A methionine on a target helix, lying against the binder's first helix, is the most distinctive residue of this site. The target is a NIPSNAP domain-containing protein from an unclassified Phenylobacterium, and its partner is a 68-residue minibinder that meets it with two helices and the loop between them.

Target sequence: MIIFSTRARVAGTLPDAVAWAAEVAQIVTKTTGVTIEVAVRVGGHNDIIWVSRLDDMAAVEKMMGQVQGDANYHAALRSAQEKHLFDSVSVEQAFWRTL

Starting binder: SDELIEKAFILHLKVKKRLRELGYIPGFNPFDYKLYKVVKKLVEEGINSEDDLVEKMKKVVEKEAEAQ

Predicted complex (target, then binder):
Amino acid sequence: MIIFSTRARVAGTLPDAVAWAAEVAQIVTKTTGVTIEVAVRVGGHNDIIWVSRLDDMAAVEKMMGQVQGDANYHAALRSAQEKHLFDSVSVEQAFWRTL
Amino acid sequence: SDELIEKAFILHLKVKKRLRELGYIPGFNPFDYKLYKVVKKLVEEGINSEDDLVEKMKKVVEKEAEAQ
Repeated sequence: MIIFSTRARVAGTLPDAVAWAAEVAQIVTKTTGVTIEVAVRVGGHNDIIWVSRLDDMAAVEKMMGQVQGDANYHAALRSAQEKHLFDSVSVEQAFWRTL
Repeated sequence: SDELIEKAFILHLKVKKRLRELGYIPGFNPFDYKLYKVVKKLVEEGINSEDDLVEKMKKVVEKEAEAQ
């Protein structure tokens, strides 16, 4: 099984970033059927993490392709950019293989 | 193959991070499938160096910006 994680530092207001994070997770789940878990970091910088679990890397590729076709996802991206919700250079993404 | 997809994704994440740091890709897009597909194609053609991929992707981004 593959765990896919995305972490980003909040640049704008935390409530706006949290609301956006929940919205985009719901958009992705609706489009792909993949459950997206969202969390805010406790302590340190204001970071948000999105986590999904997929059977394999082919399932990750399929999810990515489905999301690309979703107009609501792209509208959400534009909104995050317009509101400066995240520090774009802070984005860290990783794939984890479960043992 | 799953191995090719994994390699392409790993290199895509590394390339994307460097392009963001260099200012070549604006904004926040965690599911950038378009960039992934270009990286996957280059990897399929035998380009496996992160540095070589970054240089090629700089040109792709610059060309797309000029076309708009």

The structures and all effects on binding are a computational model's presumably sensible estimates, and none has been measured. Each mutant makes one replacement in the binder and is compared with the current lead, the best design so far.

## Mutant 1

Q: What does N29->R do in the binder's loop?

A: It is predicted to be harmless, and the starting design remains the current lead. N29 hydrogen-bonds to target Y73 and rests against L77, whereas arginine finds no lasting partner. Those contacts appear dispensable here.

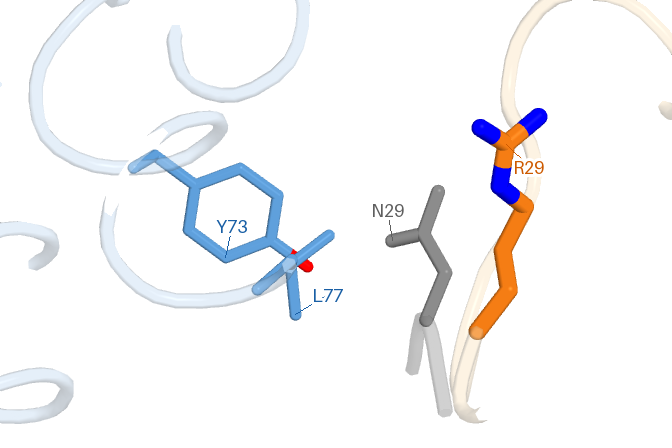
N29->R, with the old side chain in gray, the new one in orange and target Y73 and L77 in blue. Dashes in these pictures mark polar contacts in a single prediction; only those that persist from model to model count as bonds in the text.

## Mutant 2

Q: How does Y33->N fare in the second helix?

A: The prediction is neutral, so tyrosine stays. Y33 lies against target M64, G65 and Q68. The smaller asparagine loses G65 but still reaches M64 and Q68, which may be enough.

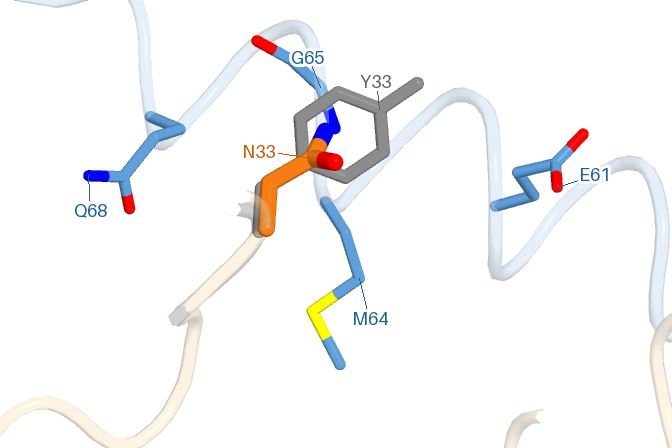
Y33->N beside target E61, M64, G65 and Q68.

## Mutant 3

Q: What about Y33->M at the same position?

A: This too is predicted to be harmless, and is not kept. Flexible methionine covers target M64, G65 and Q68 as tyrosine does, suggesting that the patch does not require an aromatic ring.

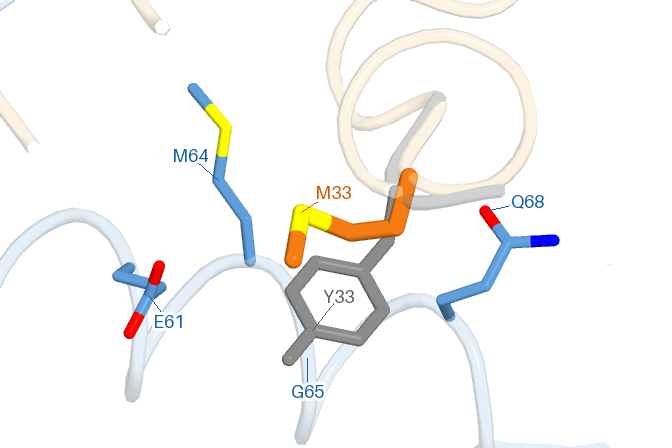
Y33->M with target E61, M64, G65 and Q68.

## Mutant 4

Q: E21->N removes a negative charge from the first helix. What follows?

A: The replacement is predicted to be helpful, and this mutant becomes the current lead. Both side chains only graze target V89, and binder R20 stops packing against target S88. The contacts do not explain the gain.

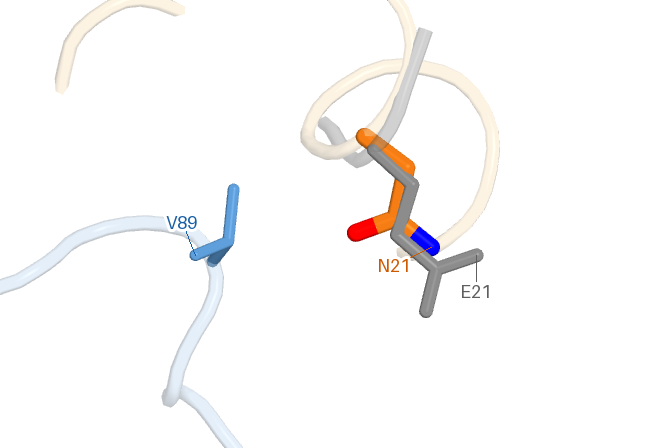
E21->N near target V89.

## Mutant 5

Q: What is the effect of E6->F in the first helix?

A: It comes out as harmless in the prediction, and E6 stays. Phenylalanine keeps the contact with target M57 but gives up glutamate's salt bridge to R97. The binder's loop gains backbone hydrogen bonds to target S88 and Q68, which might compensate, although it also loses other contacts.

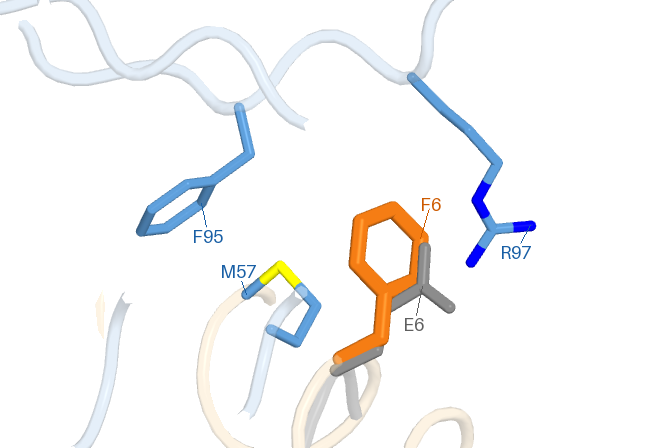
E6->F with target M57, F95 and R97.

## Mutant 6

Q: And how does E6->Y compare with the current lead?

A: It is predicted to be harmful and is dropped. Tyrosine likewise touches target M57 and forfeits the bridge to R97, so that loss alone cannot be the reason. Here the loop gains no hydrogen bonds, and packing is lost between binder R20 and target V91 and between binder F28 and target T6, which may account for the difference.

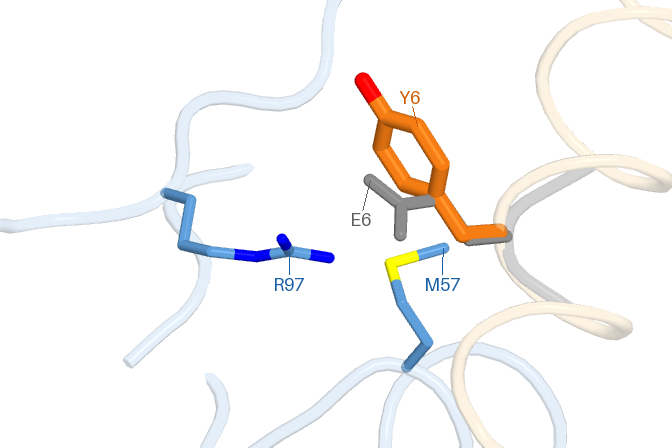
E6->Y beside target M57 and R97.

## Mutant 7

Q: F9->L trades a ring for an aliphatic side chain in the first helix. How does it fare?

A: It is predicted to be very helpful, and joins N21 in the current lead. F9 contacts target M57, V60, E61, M64 and F95; leucine keeps the nonpolar M57, V60 and F95. Binder H12 and Y36 now reach target M64, binder L13 reaches target F4, and binder D2 no longer sits by the like-charged target D56. The smaller side chain plausibly lets its neighbours settle more snugly.

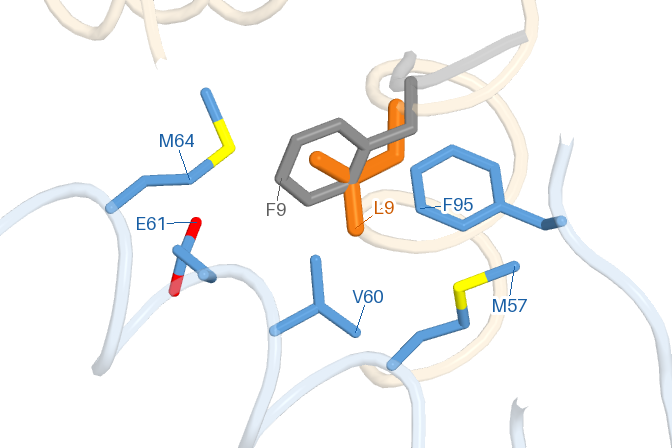
F9->L among target M57, V60, E61, M64 and F95.

## Mutant 8

Q: What does D2->E do near the binder's N-terminus?

A: No real change is predicted, and D2 is retained. Aspartate has no persistent contact in the current lead. The longer glutamate brings its negative charge near target D56, apparently at little cost.

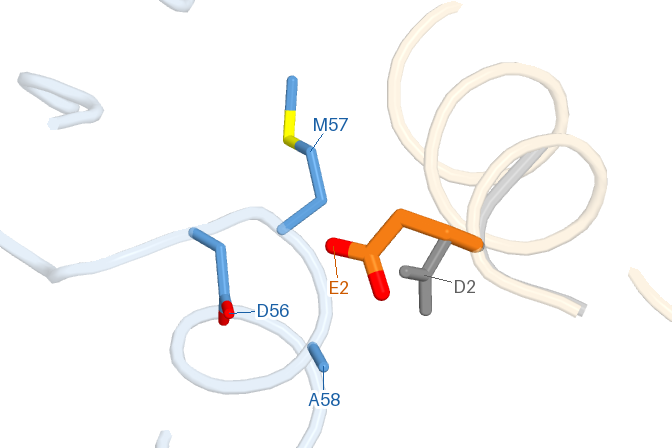
D2->E near target D56, M57 and A58.

## Mutant 9

Q: What happens when position 9 shrinks again, with L9->V?

A: A strongly harmful effect is predicted, so leucine stays. Valine touches target M57 and F95 but misses V60, and binder L13 loses target F4. Valine is probably too short for this patch, and its beta-branched shape also suits helices less well.

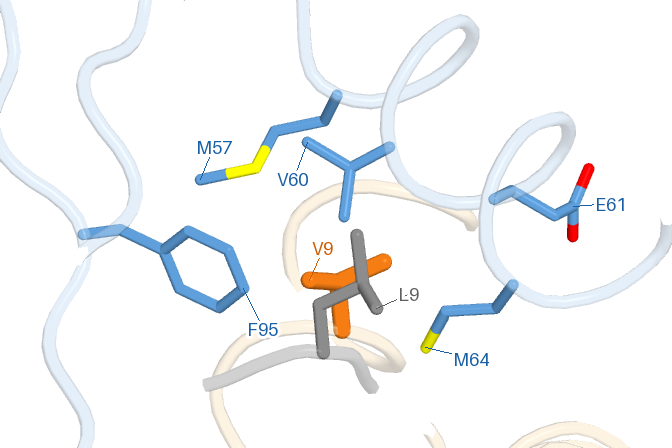
L9->V among target M57, V60, E61, M64 and F95.

## Mutant 10

Q: Y33->F removes a hydroxyl group. What is the result?

A: It is predicted to be harmful and is set aside. Phenylalanine holds target M64 but loses G65 and Q68, while binder H12 comes away from target M64. Tyrosine, asparagine and methionine all reach Q68, so that contact may matter, though the latter two are tested on an earlier lead.

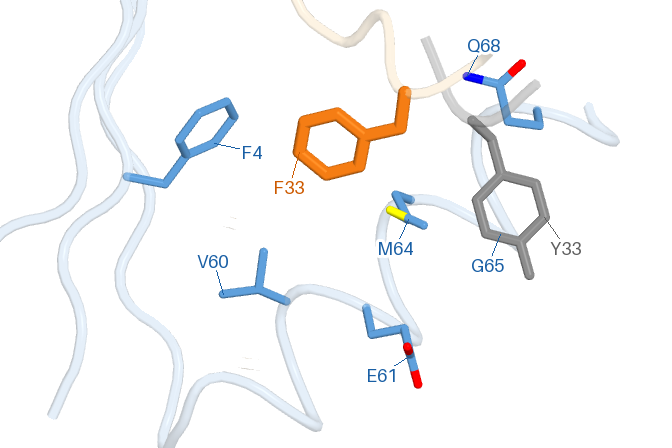
Y33->F with target F4, V60, E61, M64, G65 and Q68.

## Mutant 11

Q: How does the loop respond to N29->L?

A: The predicted effect is harmful, and N29 remains. Leucine cannot form the hydrogen bond to target Y73 and only brushes L77. Arginine gives up those contacts without penalty in the starting design, so the trouble may lie in placing a nonpolar side chain here.

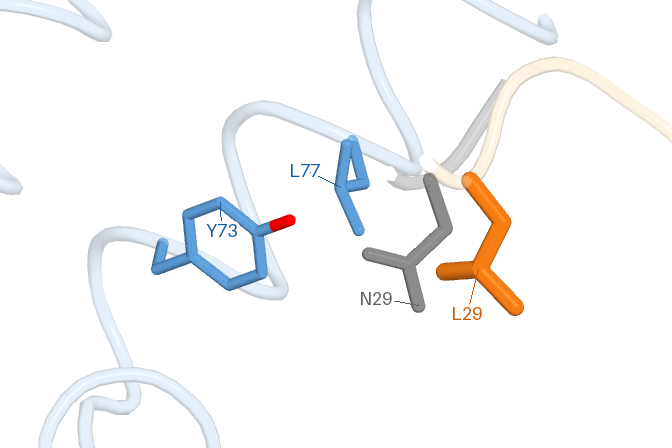
N29->L beside target Y73 and L77.

## Mutant 12

Q: What comes of F28->R, one step earlier in the loop?

A: It is predicted to be harmless, and is not carried forward. F28 nestles among target T6, A8, W20, W50, F86 and V91, whereas arginine leans only on Q81. Binder R20 gains packing and a hydrogen bond to the backbone of target V89, but the contacts do not really explain why vacating the pocket costs so little.

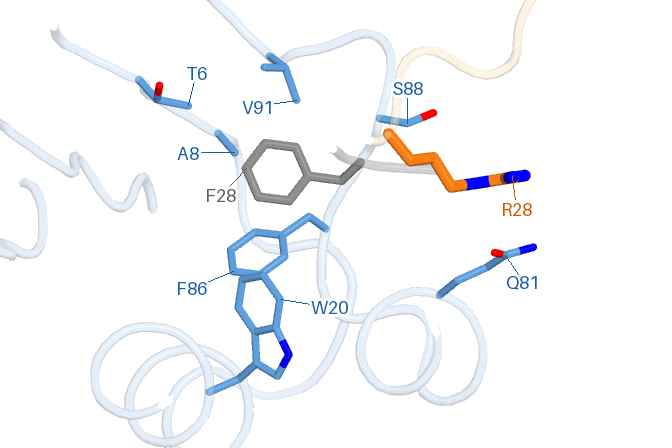
F28->R with target T6, A8, W20, Q81, F86, S88 and V91.

## Mutant 13

Q: F31->E swaps another loop aromatic for a charge. What is the outcome?

A: The change is predicted to be helpful, and the current lead now carries L9, N21 and E31. F31 lies against target F4, V28, M63, M64, V67 and Y73, while glutamate makes no stable contact. Elsewhere, binder L9 gains target M64, binder P26 meets target Q81, and the backbone of binder G27 hydrogen-bonds to target S88. The benefit may come from this reseating, even though binder N29 loses its bond to target Y73.

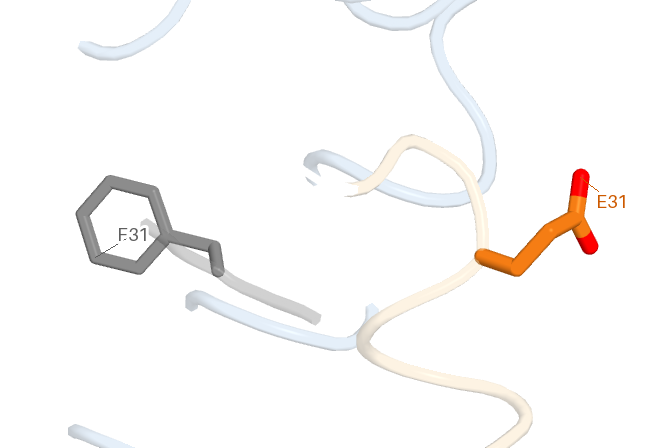
F31->E, with the old binder overlaid on the new pose and no target residue near enough to draw.

## Mutant 14

Q: Back in the first helix, what does E6->I do?

A: It is predicted to be very harmful, so E6 is kept. Isoleucine touches target M57 and loses the salt bridge to R97, just as both aromatics do. Beta-branching in the helix or the changed lead could add to the cost; the contacts alone do not explain its size.

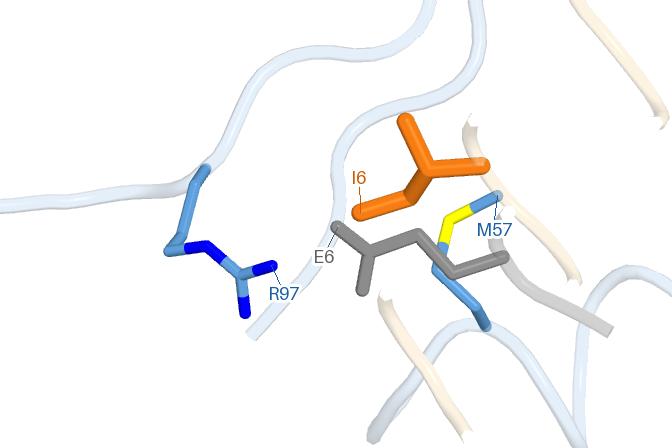
E6->I beside target M57 and R97.

## Mutant 15

Q: How does L9->K fare?

A: Lysine is predicted to be harmful, and leucine stays. Its long chain preserves contact with target M57, M64 and F95 but, like valine, misses V60. Placing a charge in this largely nonpolar patch is probably unfavourable as well.

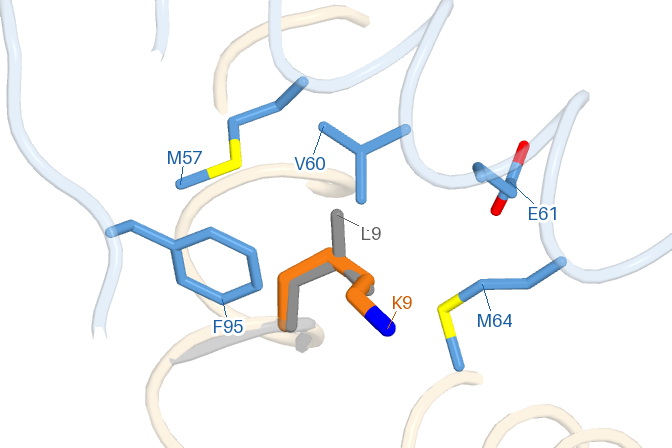
L9->K among target M57, V60, E61, M64 and F95.

## Mutant 16

Q: What does H12->N do, a turn further along the helix?

A: The predicted effect is neutral, leaving the current lead unchanged. Histidine and asparagine both merely skim target M64, so there seems to be little to lose.

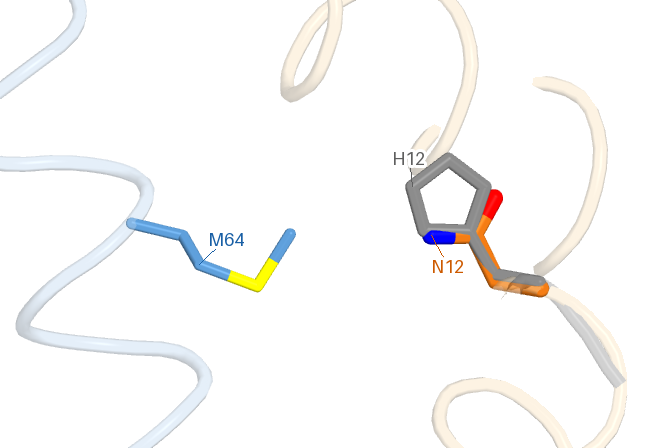
H12->N near target M64.

## Mutant 17

Q: And H12->F?

A: It is predicted to be harmless, and H12 is retained. Unlike histidine, phenylalanine sits properly against target M64, yet the added nonpolar contact brings no evident advantage.

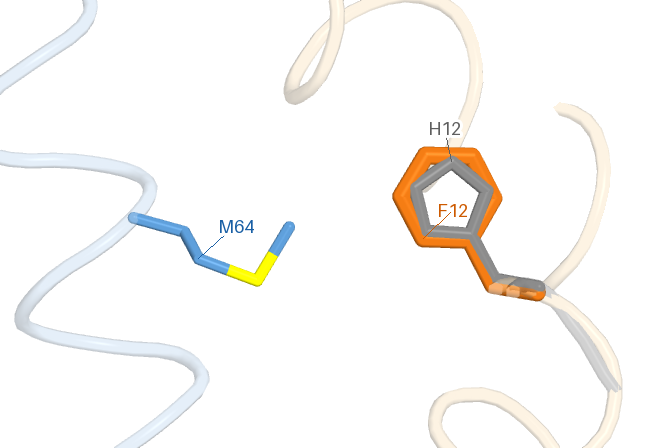
H12->F beside target M64.

## Mutant 18

Q: What follows from I5->R in the first helix?

A: This replacement is predicted to be harmless and is not adopted. Arginine preserves isoleucine's packing against target M57, A58 and E61 and adds a salt bridge to E61, while binder E31 pairs with target R78. Such pairs may gain little if water already solvates the charges well.

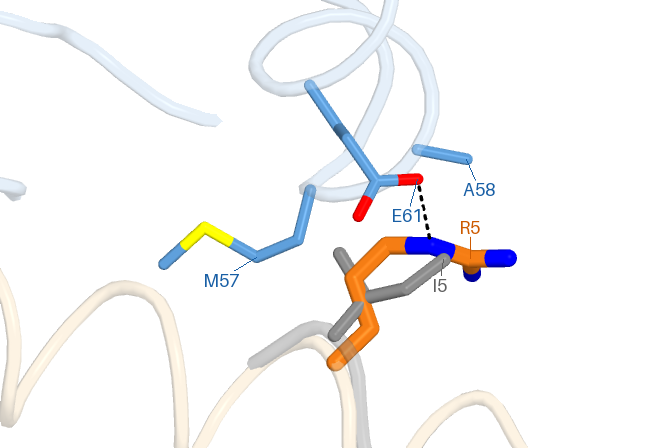
I5->R with target M57, A58 and E61.

## The overall best design

The best design carries F9->L/E21->N/F31->E. It is predicted to be far better than the start, and its interface is modelled with confidence.

Final binder: SDELIEKALILHLKVKKRLRNLGYIPGFNPEDYKLYKVVKKLVEEGINSEDDLVEKMKKVVEKEAEAQ

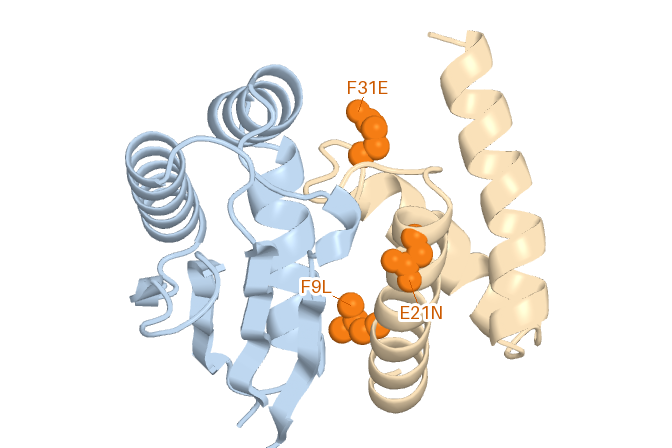
The final complex, with the target in pale blue, the binder in pale orange and the side chains of F9->L/E21->N/F31->E as orange spheres.

## What this target wants

The predictions favour a first helix that lays I5, L9 and L13 across the target surface around M57, V60 and F95. Position 9 does best with leucine, a medium-sized nonpolar residue, ahead of bulkier phenylalanine, shorter valine and charged lysine. Glutamate at position 6, paired with target R97, is a favoured choice; phenylalanine is tolerated, but tyrosine and especially isoleucine are not. Binder K16, K17 and R20 make polar contacts with target Q93, E92 and V91 respectively, and binder Y36 and K40 engage target E61, though none of these is varied.

At position 33, the predictions favour side chains that reach both target M64 and Q68, which phenylalanine fails to do. In the loop, F28 fills the pocket by target W20 and W50, although arginine does about as well, and leucine is disfavoured at position 29. Glutamate is preferred to phenylalanine at 31, and asparagine to glutamate at 21, despite little or no direct contact. Extra contacts at positions 5 and 12 bring no predicted gain in binding.